The target is a DUF2007 domain-containing protein from Flavobacteriales, and the sequence used here may be just one domain of it. Its binding site spans strands and helices, offering exposed backbone, hydrophobic side chains and charges of both signs.

Target sequence: MGLMKIFSGSEILAQALQAKIEAVGVNTIVKNNIQSAKLAGFGTADQAVEVFIQEIDFGKANPVIEEFRMSI

The binder is a 122-residue nanobody that starts as: QVQLQESGGGLVQAGGSLRLSCAASGTIFHFFTRGWYRQAPGKEREFVATITDKGTTKYADSVKGRFTISRDNAKNTVYLQMNSLKPEDTAVYYCAVSTAIGPYSEDDYDYWGQGTQVTVSS

Structure prediction before any mutation:
């Protein structure tokens, strides 16, 4: 059992999704590389904010993820 | 665990047609963007086609008008209909899934299948 990525996108959307998933009792891990890319002088193709969950939690998280994606 | 299984590859004469299928099992459903990539011997993997969660499609210039991506959400399956095949289309074809939203969804794929060989003879 390991981590699985369930989202990549803007920081605002990542934070909103994280809040909804944690509301159903699922822990999240967020990887935010936007600041590192800017400091290193990379172009405007910023890295997305990534959200991960444990694979064992996907069943609980899945309906939340689906509803979130349909609402935006 | 996300698993993607391609099928429908094989040997076909130039001018012929093939339909590739990619069935997803496990926890990935229709609400993720899905795409097809290919890799020919001695070349880098290249984009072929994508279909977003909203149903919007995009194609590489080299396949426009010949290939069609489609999906069956009830079966959690995406298809690539390949018509008017050319020897240049010979490659291993991979399906892929992106968890990204927005501009990243066409360029950032997180899960990949094992690939299916397509060989177009002249």
């Amino acid at each position: 059992m390991g981590l699985m990525k369930i989202f990549s996108g803007s920081e605002i959307l990542a934070q909103a999704l994280q809040a909804k998933i944690e509301a159903v009792g699922v822990n999240t891990i967020v990887k935010n590389n936007i600041q590192s890319a800017k400091l290193a002088g990379f172009g405007t193709a910023d890295q997305a904010v990534e959200v991960f969950i444990q694979e064992i939690d996907f069943g609980k998280a899945n309906p939340v993820i689906e509803e979130f994606r349909m609402s935006i | 665990q996300v698993q993607l299984q391609e099928s429908g590859g094989g040997l076909v004469q130039a001018g012929g047609s093939l339909r590739l299928s990619c069935a997803a099992s496990g926890t990935i459903f229709h609400f993720f963007t899905r795409g097809w990539y290919r890799q020919a011997p001695g070349k880098e993997r290249e984009f072929v086609a994508t279909i977003t969660d909203k149903g919007t499609t995009k194609y590489a210039d080299s396949v426009k008008g010949r290939f069609t991506i489609s999906r069956d959400n009830a079966k959690n399956t995406v298809y690539l209909q390949m018509n008017s095949l050319k020897p240049e289309d010979t490659a291993v074809y991979y399906c892929a899934v992106s968890t990204a939203i927005g501009p990243y969804s066409e360029d950032d794929y997180d899960y990949w299948g094992q690939g299916t060989q397509v060989t177009v003879s002249s």

Numbering runs sequentially along each chain and follows no antibody scheme. Residues belong to the binder unless identified as the target's. Each candidate is built on, and compared with, the best design so far, called the template. All structures and outcomes come from computer prediction, and none is measured in the laboratory.

## Candidate 1

Q: Do Ile101Gly and Tyr104Met improve predicted binding to the target?

A: No, they make it worse. In CDR3, Ile101 lies against target Phe7, Arg69 and Ile72, while Tyr104 only grazes target Asp46 and Gln47. The candidate cannot be placed reliably. Losing the isoleucine side chain is a plausible cause, though the substitutions are not separated.

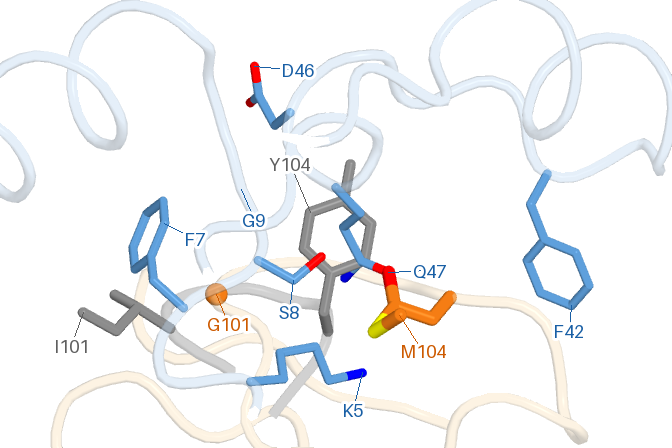
Ile101Gly and Tyr104Met, with old side chains in gray, new ones in orange, and target residues including Phe7, Ser8 and Gln47 in blue. Only one of the repeated predictions is pictured each time, with dashes for its possible hydrogen bonds; only those that persist from model to model count as bonds in the text.

## Candidate 2

Q: Could Phe29Tyr, Phe32Tyr and Asp110Asn cost the binder some of its grip?

A: No, the predicted grip tightens. In CDR1, Tyr29 rests on target Met4 and Phe58, where phenylalanine only brushed the latter. Tyr32 keeps target Arg69 but leaves target Ile65, and CDR3's Asn110 gives up a salt bridge to target Lys5. The pose also shifts, so no single change earns the credit. All three enter the template.

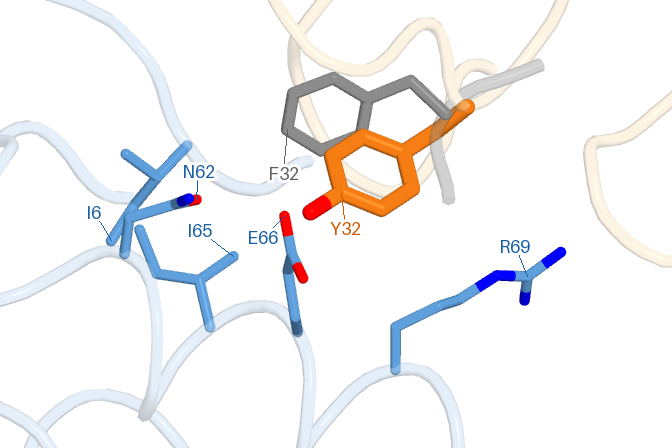
Phe32Tyr beside target Ile65, Glu66 and Arg69.

## Candidate 3

Q: Is the Tyr104Arg variant a stronger or weaker binder than the template?

A: Weaker, by prediction. Tyr104 now sits against target Ser8 and Gly9, whereas arginine finds no lasting partner. A flat ring may suit these small residues better than a flexible, charged chain does. Tyr104 stays.

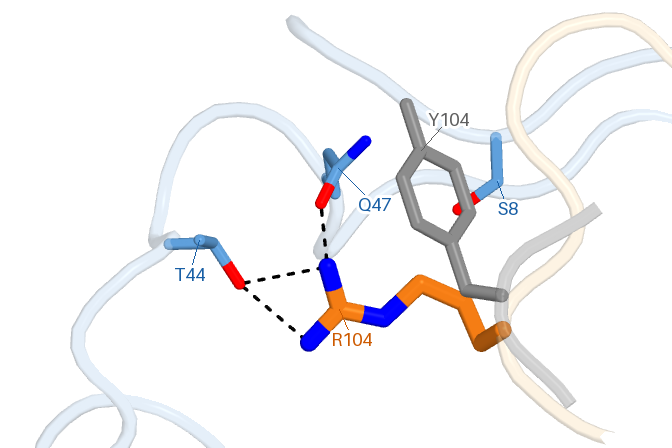
Tyr104Arg near target Ser8, Thr44 and Gln47, with the old binder overlaid on the new pose.

## Candidate 4

Q: With Asp53Asn, does the binder become less sticky toward the target?

A: Yes, it is predicted to be far less sticky. Asp53 in CDR2 forms a salt bridge with target Arg69, and with asparagine no dependable pose emerges. The two side chains are nearly the same size, which points to the negative charge as what matters. Asp53 is kept.

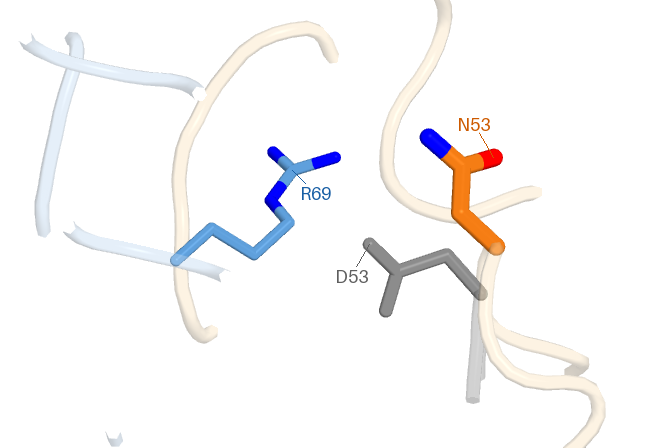
Asp53Asn beside target Arg69.

## Candidate 5

Q: Does Tyr29Asn improve predicted binding?

A: No, it's roughly neutral. Tyrosine's packing against target Met4 and Phe58 dwindles to a light touch on the latter. Neighbouring Ile28, however, picks up target Met4, Glu55 and Phe58, which may compensate. The template keeps Tyr29.

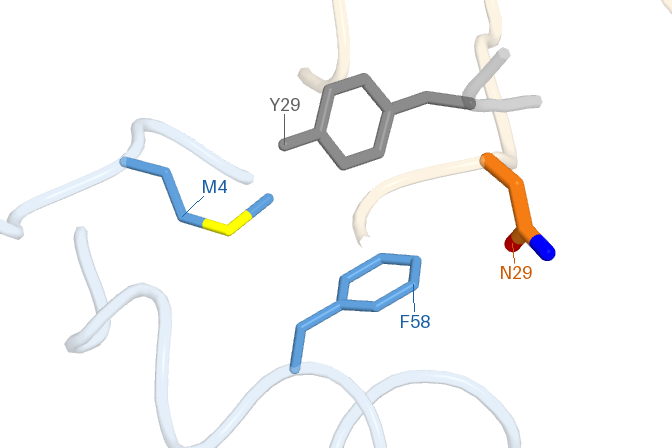
Tyr29Asn with target Met4 and Phe58.

## Candidate 6

Q: Could Ala100Tyr loosen the binder's grip?

A: No, the modelled grip stays about as before. Ala100 in CDR3 touches target Lys5 and Ile6, and tyrosine adds target Phe7 and Ser8. But the pose shifts and Asp108 loses its salt bridge to target Lys5, so gains and losses may cancel. Ala100 remains.

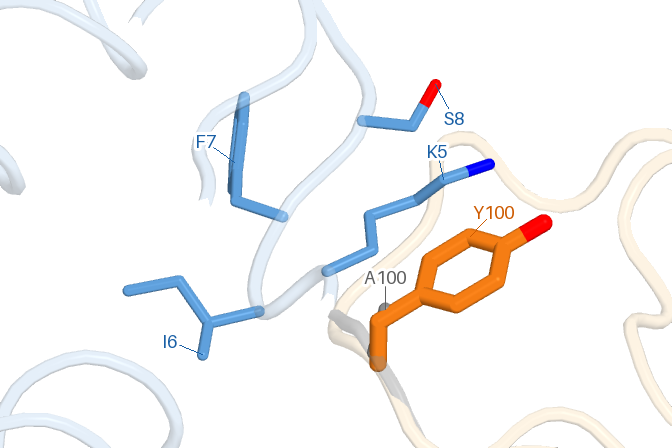
Ala100Tyr along target Lys5, Ile6, Phe7 and Ser8.

## Candidate 7

Q: Is the variant with His30Lys and Arg34Met stronger or weaker than the template?

A: Stronger, as computed. His30 skims target Glu66, while Lys30 has no regular partner, and position 34 has none before or after. Ile28 gains packing against target Phe58, but the contacts do not clearly explain the result. Both CDR1 substitutions are carried forward.

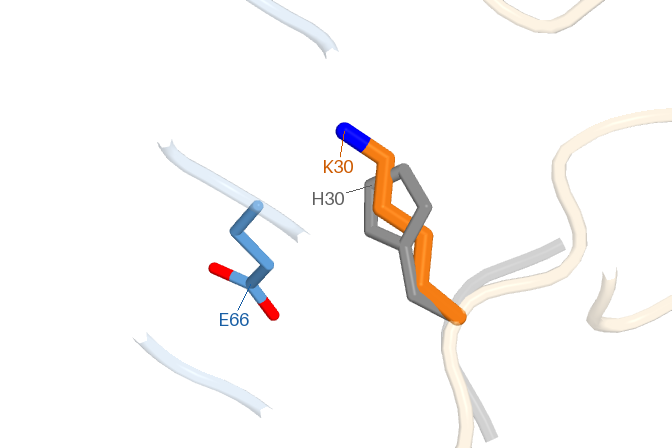
His30Lys near target Glu66.

## Candidate 8

Q: Do Lys54Arg and Asp107Ser make the binder less sticky?

A: No, it is predicted to become stickier. Like lysine, Arg54 in CDR2 hydrogen-bonds to the backbone of target Arg69 and Ile72, and leans on that arginine despite their like charges. Position 107 still only grazes target Lys5. Elsewhere, Ile28 gains target Met4 and Glu55, Lys30 gains target Phe58, and Tyr29 leaves target Met4. The substituted positions' own contacts leave the gain unexplained. Both substitutions join the template.

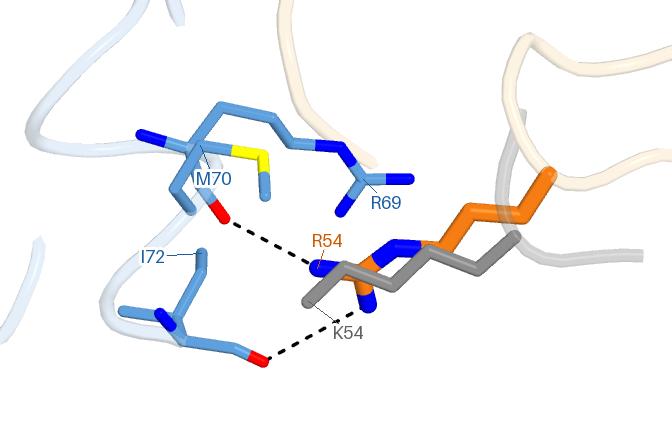
Lys54Arg beside target Arg69, Met70 and Ile72.

## Candidate 9

Q: Do Tyr29Ser, Thr99Val and Tyr111Asp improve binding?

A: No, predicted binding is far worse. In the template, Tyr29 meets target Phe58, while in CDR3 Thr99 hydrogen-bonds to the backbone of target Lys5 and Tyr111 to target Glu55. The candidate has no trustworthy pose. Valine lacks threonine's hydroxyl and aspartate could repel the glutamate, so either may contribute. The template stands.

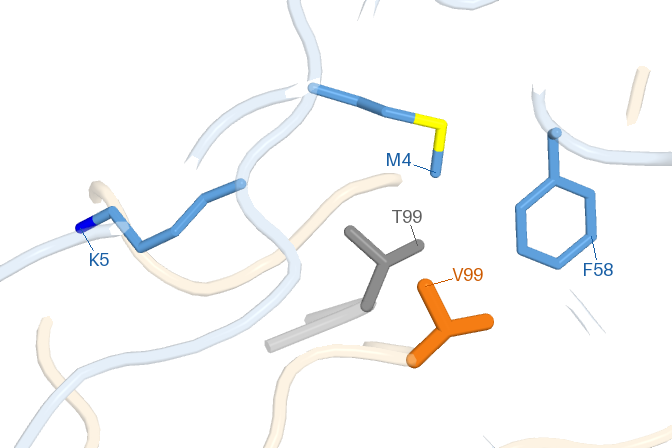
Thr99Val with target Met4, Lys5 and Phe58.

## Candidate 10

Q: Could Ile101Thr and Pro103Trp cost the binder some grip?

A: Yes, the predicted grip loosens greatly. Thr101 keeps the backbone pairing with target Ile6 and Ser8 and hydrogen-bonds to target Arg69, but loses isoleucine's packing against target Ile65 and Arg69. Trp103 adds a backbone bond to target Ser8 and reaches target Gln47, while Arg54 loses its hold. The additions apparently cannot repay the losses, and neither substitution is kept.

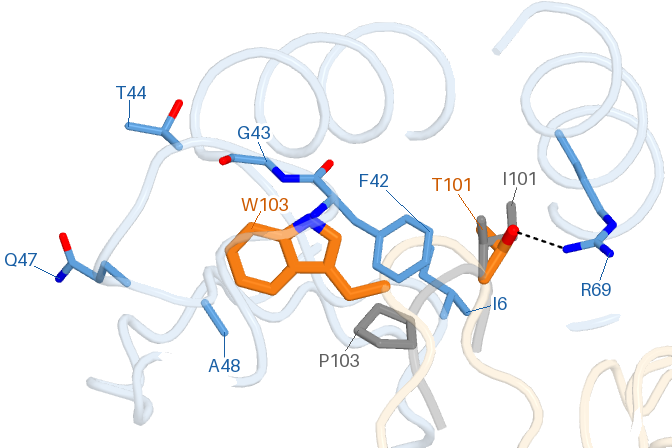
Ile101Thr and Pro103Trp with target residues including Ile6, Gln47 and Arg69.

## Candidate 11

Q: Do Ile28Asp and Tyr29Phe give a stronger or weaker binder than the template?

A: Far weaker, by prediction. Ile28 covers target Met4, Glu55 and Phe58, and Tyr29 shares that phenylalanine. Neither replacement holds a contact, and the binder shifts. Aspartate is probably a poor match for a greasy patch bordered by glutamate, although its effect is not isolated. Both are dropped.

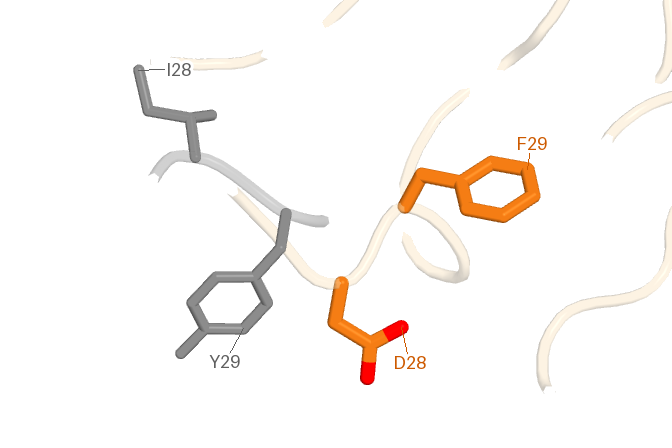
Ile28Asp and Tyr29Phe, with the old binder overlaid on the new pose and no target residue near enough to draw.

## Candidate 12

Q: With Tyr32Asn and Pro103Gln, does the binder become less sticky?

A: Yes, much less sticky in the model. Tyr32 spans target Ile65 and Arg69, but the smaller asparagine reaches only the arginine. Gln103 loses proline's contact with target Ser8, and Arg54 loses its bond to target Ile72. The missing aromatic ring may be responsible, though glutamine could also contribute. The template is unchanged.

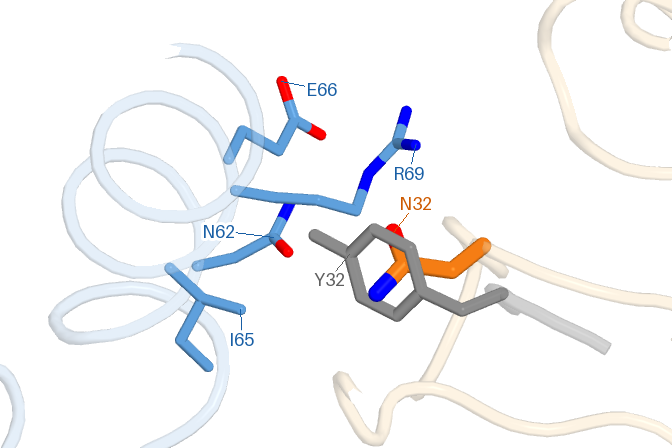
Tyr32Asn facing target Asn62, Ile65, Glu66 and Arg69.

## Candidate 13

Q: Does Pro103Ala improve binding to the target?

A: Yes, predicted binding improves. Pro103 rests against target Ser8, whereas alanine makes no persistent contact, so the contacts do not account for the gain. Perhaps removing proline's rigid ring lets CDR3 settle more easily. Ala103 enters the template.

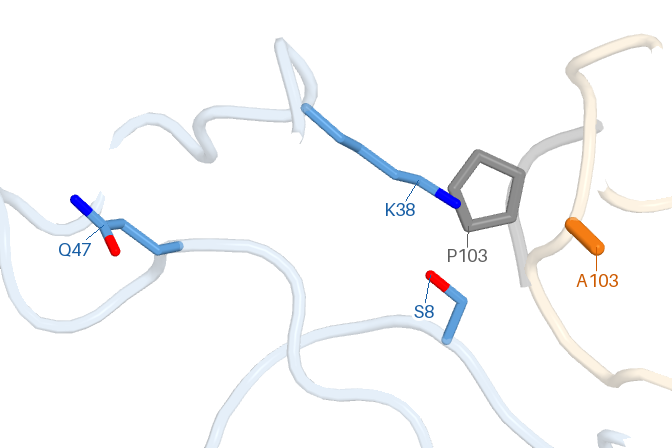
Pro103Ala near target Ser8, Lys38 and Gln47.

## Candidate 14

Q: Could Lys30Tyr, Tyr32Phe and Gly102Phe weaken the binder's grip?

A: Yes, the computed grip loosens sharply. Tyr30 keeps target Glu66 but loses target Phe58, and Phe32 retains tyrosine's partners. Where Gly102 just brushed target Ser8, phenylalanine presses on target Phe7, Ser8 and Ile72, and Ile101 loses its backbone bond to that serine. Added bulk may disturb the pairing, but the CDR1 changes could share the blame. None is retained.

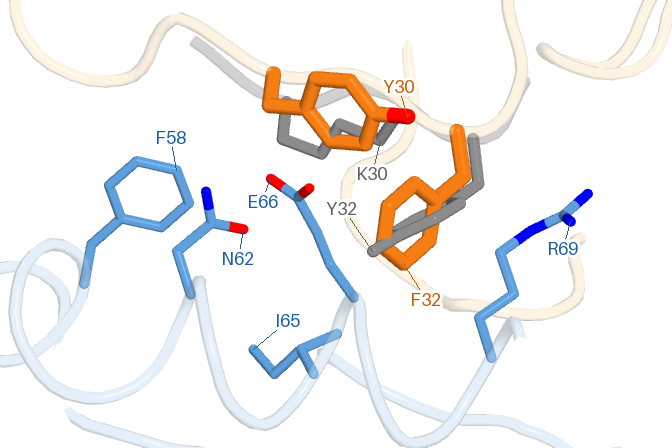
Tyr32Phe and Lys30Tyr with target Phe58, Ile65, Glu66 and Arg69.

## Candidate 15

Q: Is the variant with Thr27Arg and Arg54Pro stronger or weaker than the template?

A: It is predicted to be far weaker. Thr27 in CDR1 hardly reaches target Phe58, whereas Arg54 bonds to the backbone of target Arg69 and Ile72. The candidate's placement is uncertain. Proline cannot donate those hydrogen bonds and may bend CDR2 next to Asp53, though Arg27 may also do harm. Both are discarded.

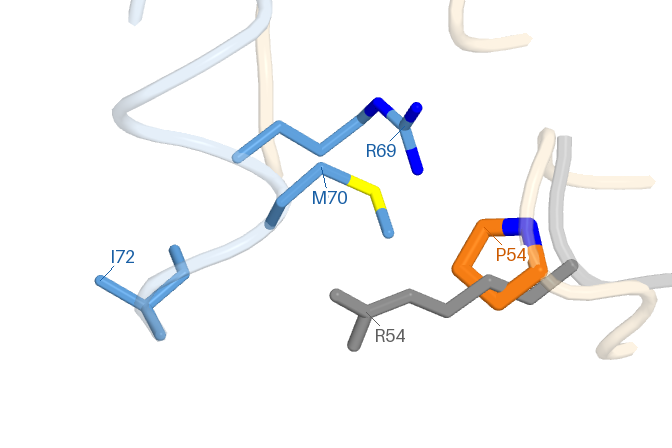
Arg54Pro beside target Arg69, Met70 and Ile72.

## Candidate 16

Q: Do Thr99Arg and Tyr111Met leave the binder less sticky?

A: Yes, far less sticky, as modelled. Arg99 touches target Phe58 but gives up threonine's packing against target Met4 and its bond to the backbone of target Lys5. Met111 loses tyrosine's hydrogen bond to target Glu55. Ile28 also leaves its patch, possibly crowded out by the long arginine. The template stays as it is.

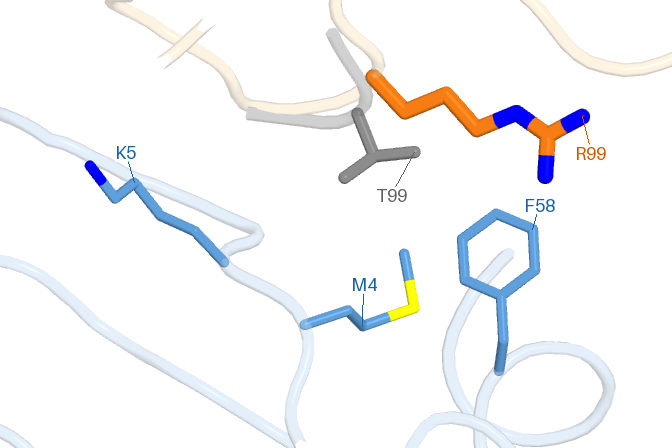
Thr99Arg with target Met4, Lys5 and Phe58.

## Candidate 17

Q: Do Arg54Asn and Asp108Lys improve predicted binding?

A: No, they make it much worse. The shorter Asn54 loses the bonds to the backbone of target Arg69 and Ile72. In CDR3, Lys108 removes a like-charge pairing with target Glu50 but forfeits the salt bridge to target Lys5. Either loss could matter, and neither substitution goes forward.

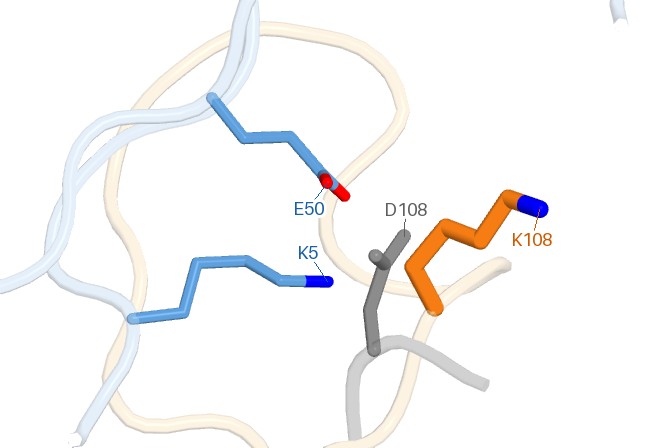
Asp108Lys near target Lys5 and Glu50.

## Candidate 18

Q: Could Lys30Leu and Asn110Gln cost the binder some of its grip?

A: Yes, the predicted grip is far looser. Leu30 keeps target Phe58 and Glu66 and adds target Ile65, which Ile101 loses. Gln110 turns a faint contact into a hydrogen bond to the backbone of target Lys5. Removing a positive charge near the glutamate may hurt, but the contacts poorly explain so large a drop. Both are set aside.

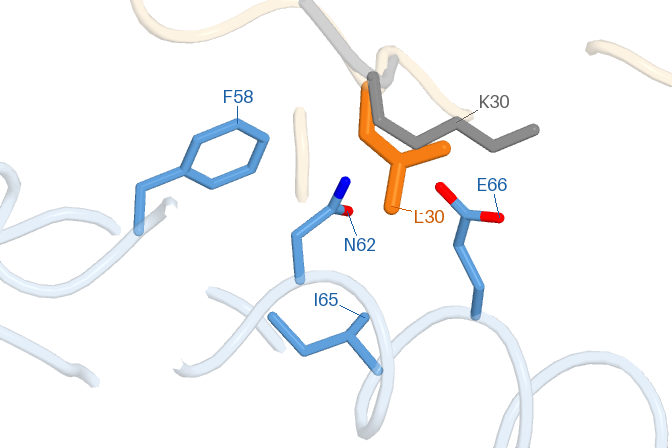
Lys30Leu facing target Phe58, Asn62, Ile65 and Glu66.

## Candidate 19

Q: Do Arg54Asn, Ile101Leu and Tyr104Asn make a stronger or weaker binder than the template?

A: Much weaker, by prediction. Asn54 only skims target Arg69, and Ile28 loses target Met4, Glu55 and Phe58. Leu101 preserves isoleucine's contacts, and position 104 has no stable partner in either design. Suspicion falls on the loss of Arg54, although it is never tested alone. None is adopted.

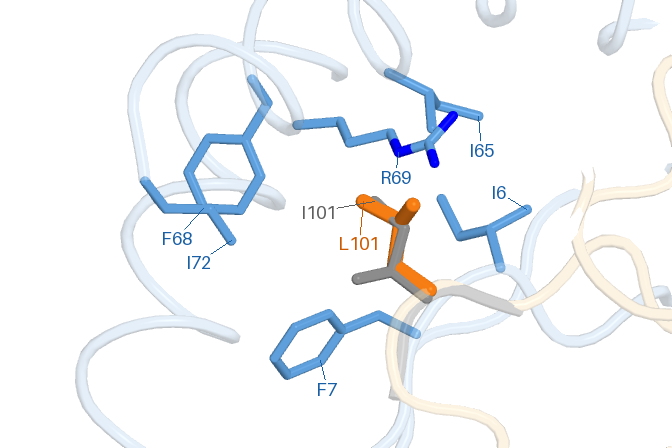
Ile101Leu among target Ile6, Phe7, Ile65, Phe68, Arg69 and Ile72.

## The resulting design

The best design overall comes from candidate 13: QVQLQESGGGLVQAGGSLRLSCAASGTIYKFYTMGWYRQAPGKEREFVATITDRGTTKYADSVKGRFTISRDNAKNTVYLQMNSLKPEDTAVYYCAVSTAIGAYSESDYNYWGQGTQVTVSS

It carries Phe29Tyr, His30Lys, Phe32Tyr, Arg34Met, Lys54Arg, Pro103Ala, Asp107Ser and Asp110Asn. It is predicted to bind far better than the starting nanobody, and its interface is modelled with confidence.

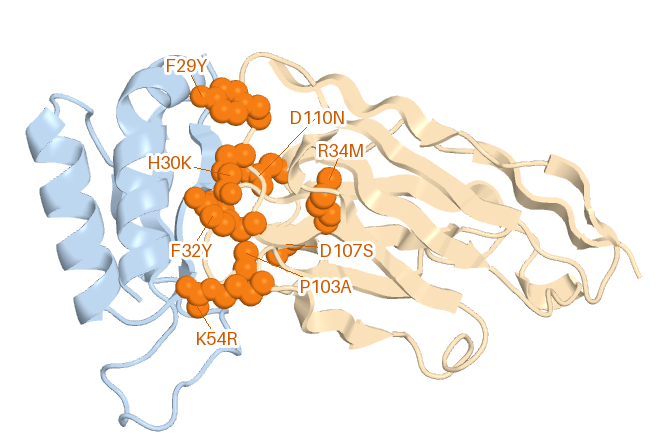
The whole final complex, with the target in pale blue, the binder in pale orange and side chains that differ from the start as orange spheres.

## What the target wants

The predictions favor a binder that surrounds target Arg69. The clearest requirement is a negative charge at position 53, where even the similar asparagine is very costly. Around it, they favor Arg54, long enough to hydrogen-bond to the target's backbone, and an aromatic Tyr32 spanning target Ile65 and Arg69.

Along the target's strand, they favor a hydrophobic Ile101 that pairs its backbone with target Ile6 and Ser8 while its side chain meets target Phe7, Ile65 and Arg69. A small, hydroxyl-bearing Thr99 and an acidic Asp108 hold target Lys5. Hydrophobic Ile28 covers target Met4 and Phe58, Tyr111 bonds to target Glu55, and Lys30 lies against target Phe58 and Glu66. Apart from Asp53, these preferences are inferred from substitutions made in groups.

Single substitutions suggest that position 29 tolerates asparagine and position 100 tyrosine, and that alanine suits position 103 better than proline. The predictions argue against neutralizing Asp53 or placing arginine at 104. Less directly, they argue against an acid at 28, short side chains at 32 or 54, bulk at 99 or 102, and a small or polar residue at 101. Extra contacts bring no predicted benefit here when they come at the expense of those made by Ile101 and Arg54.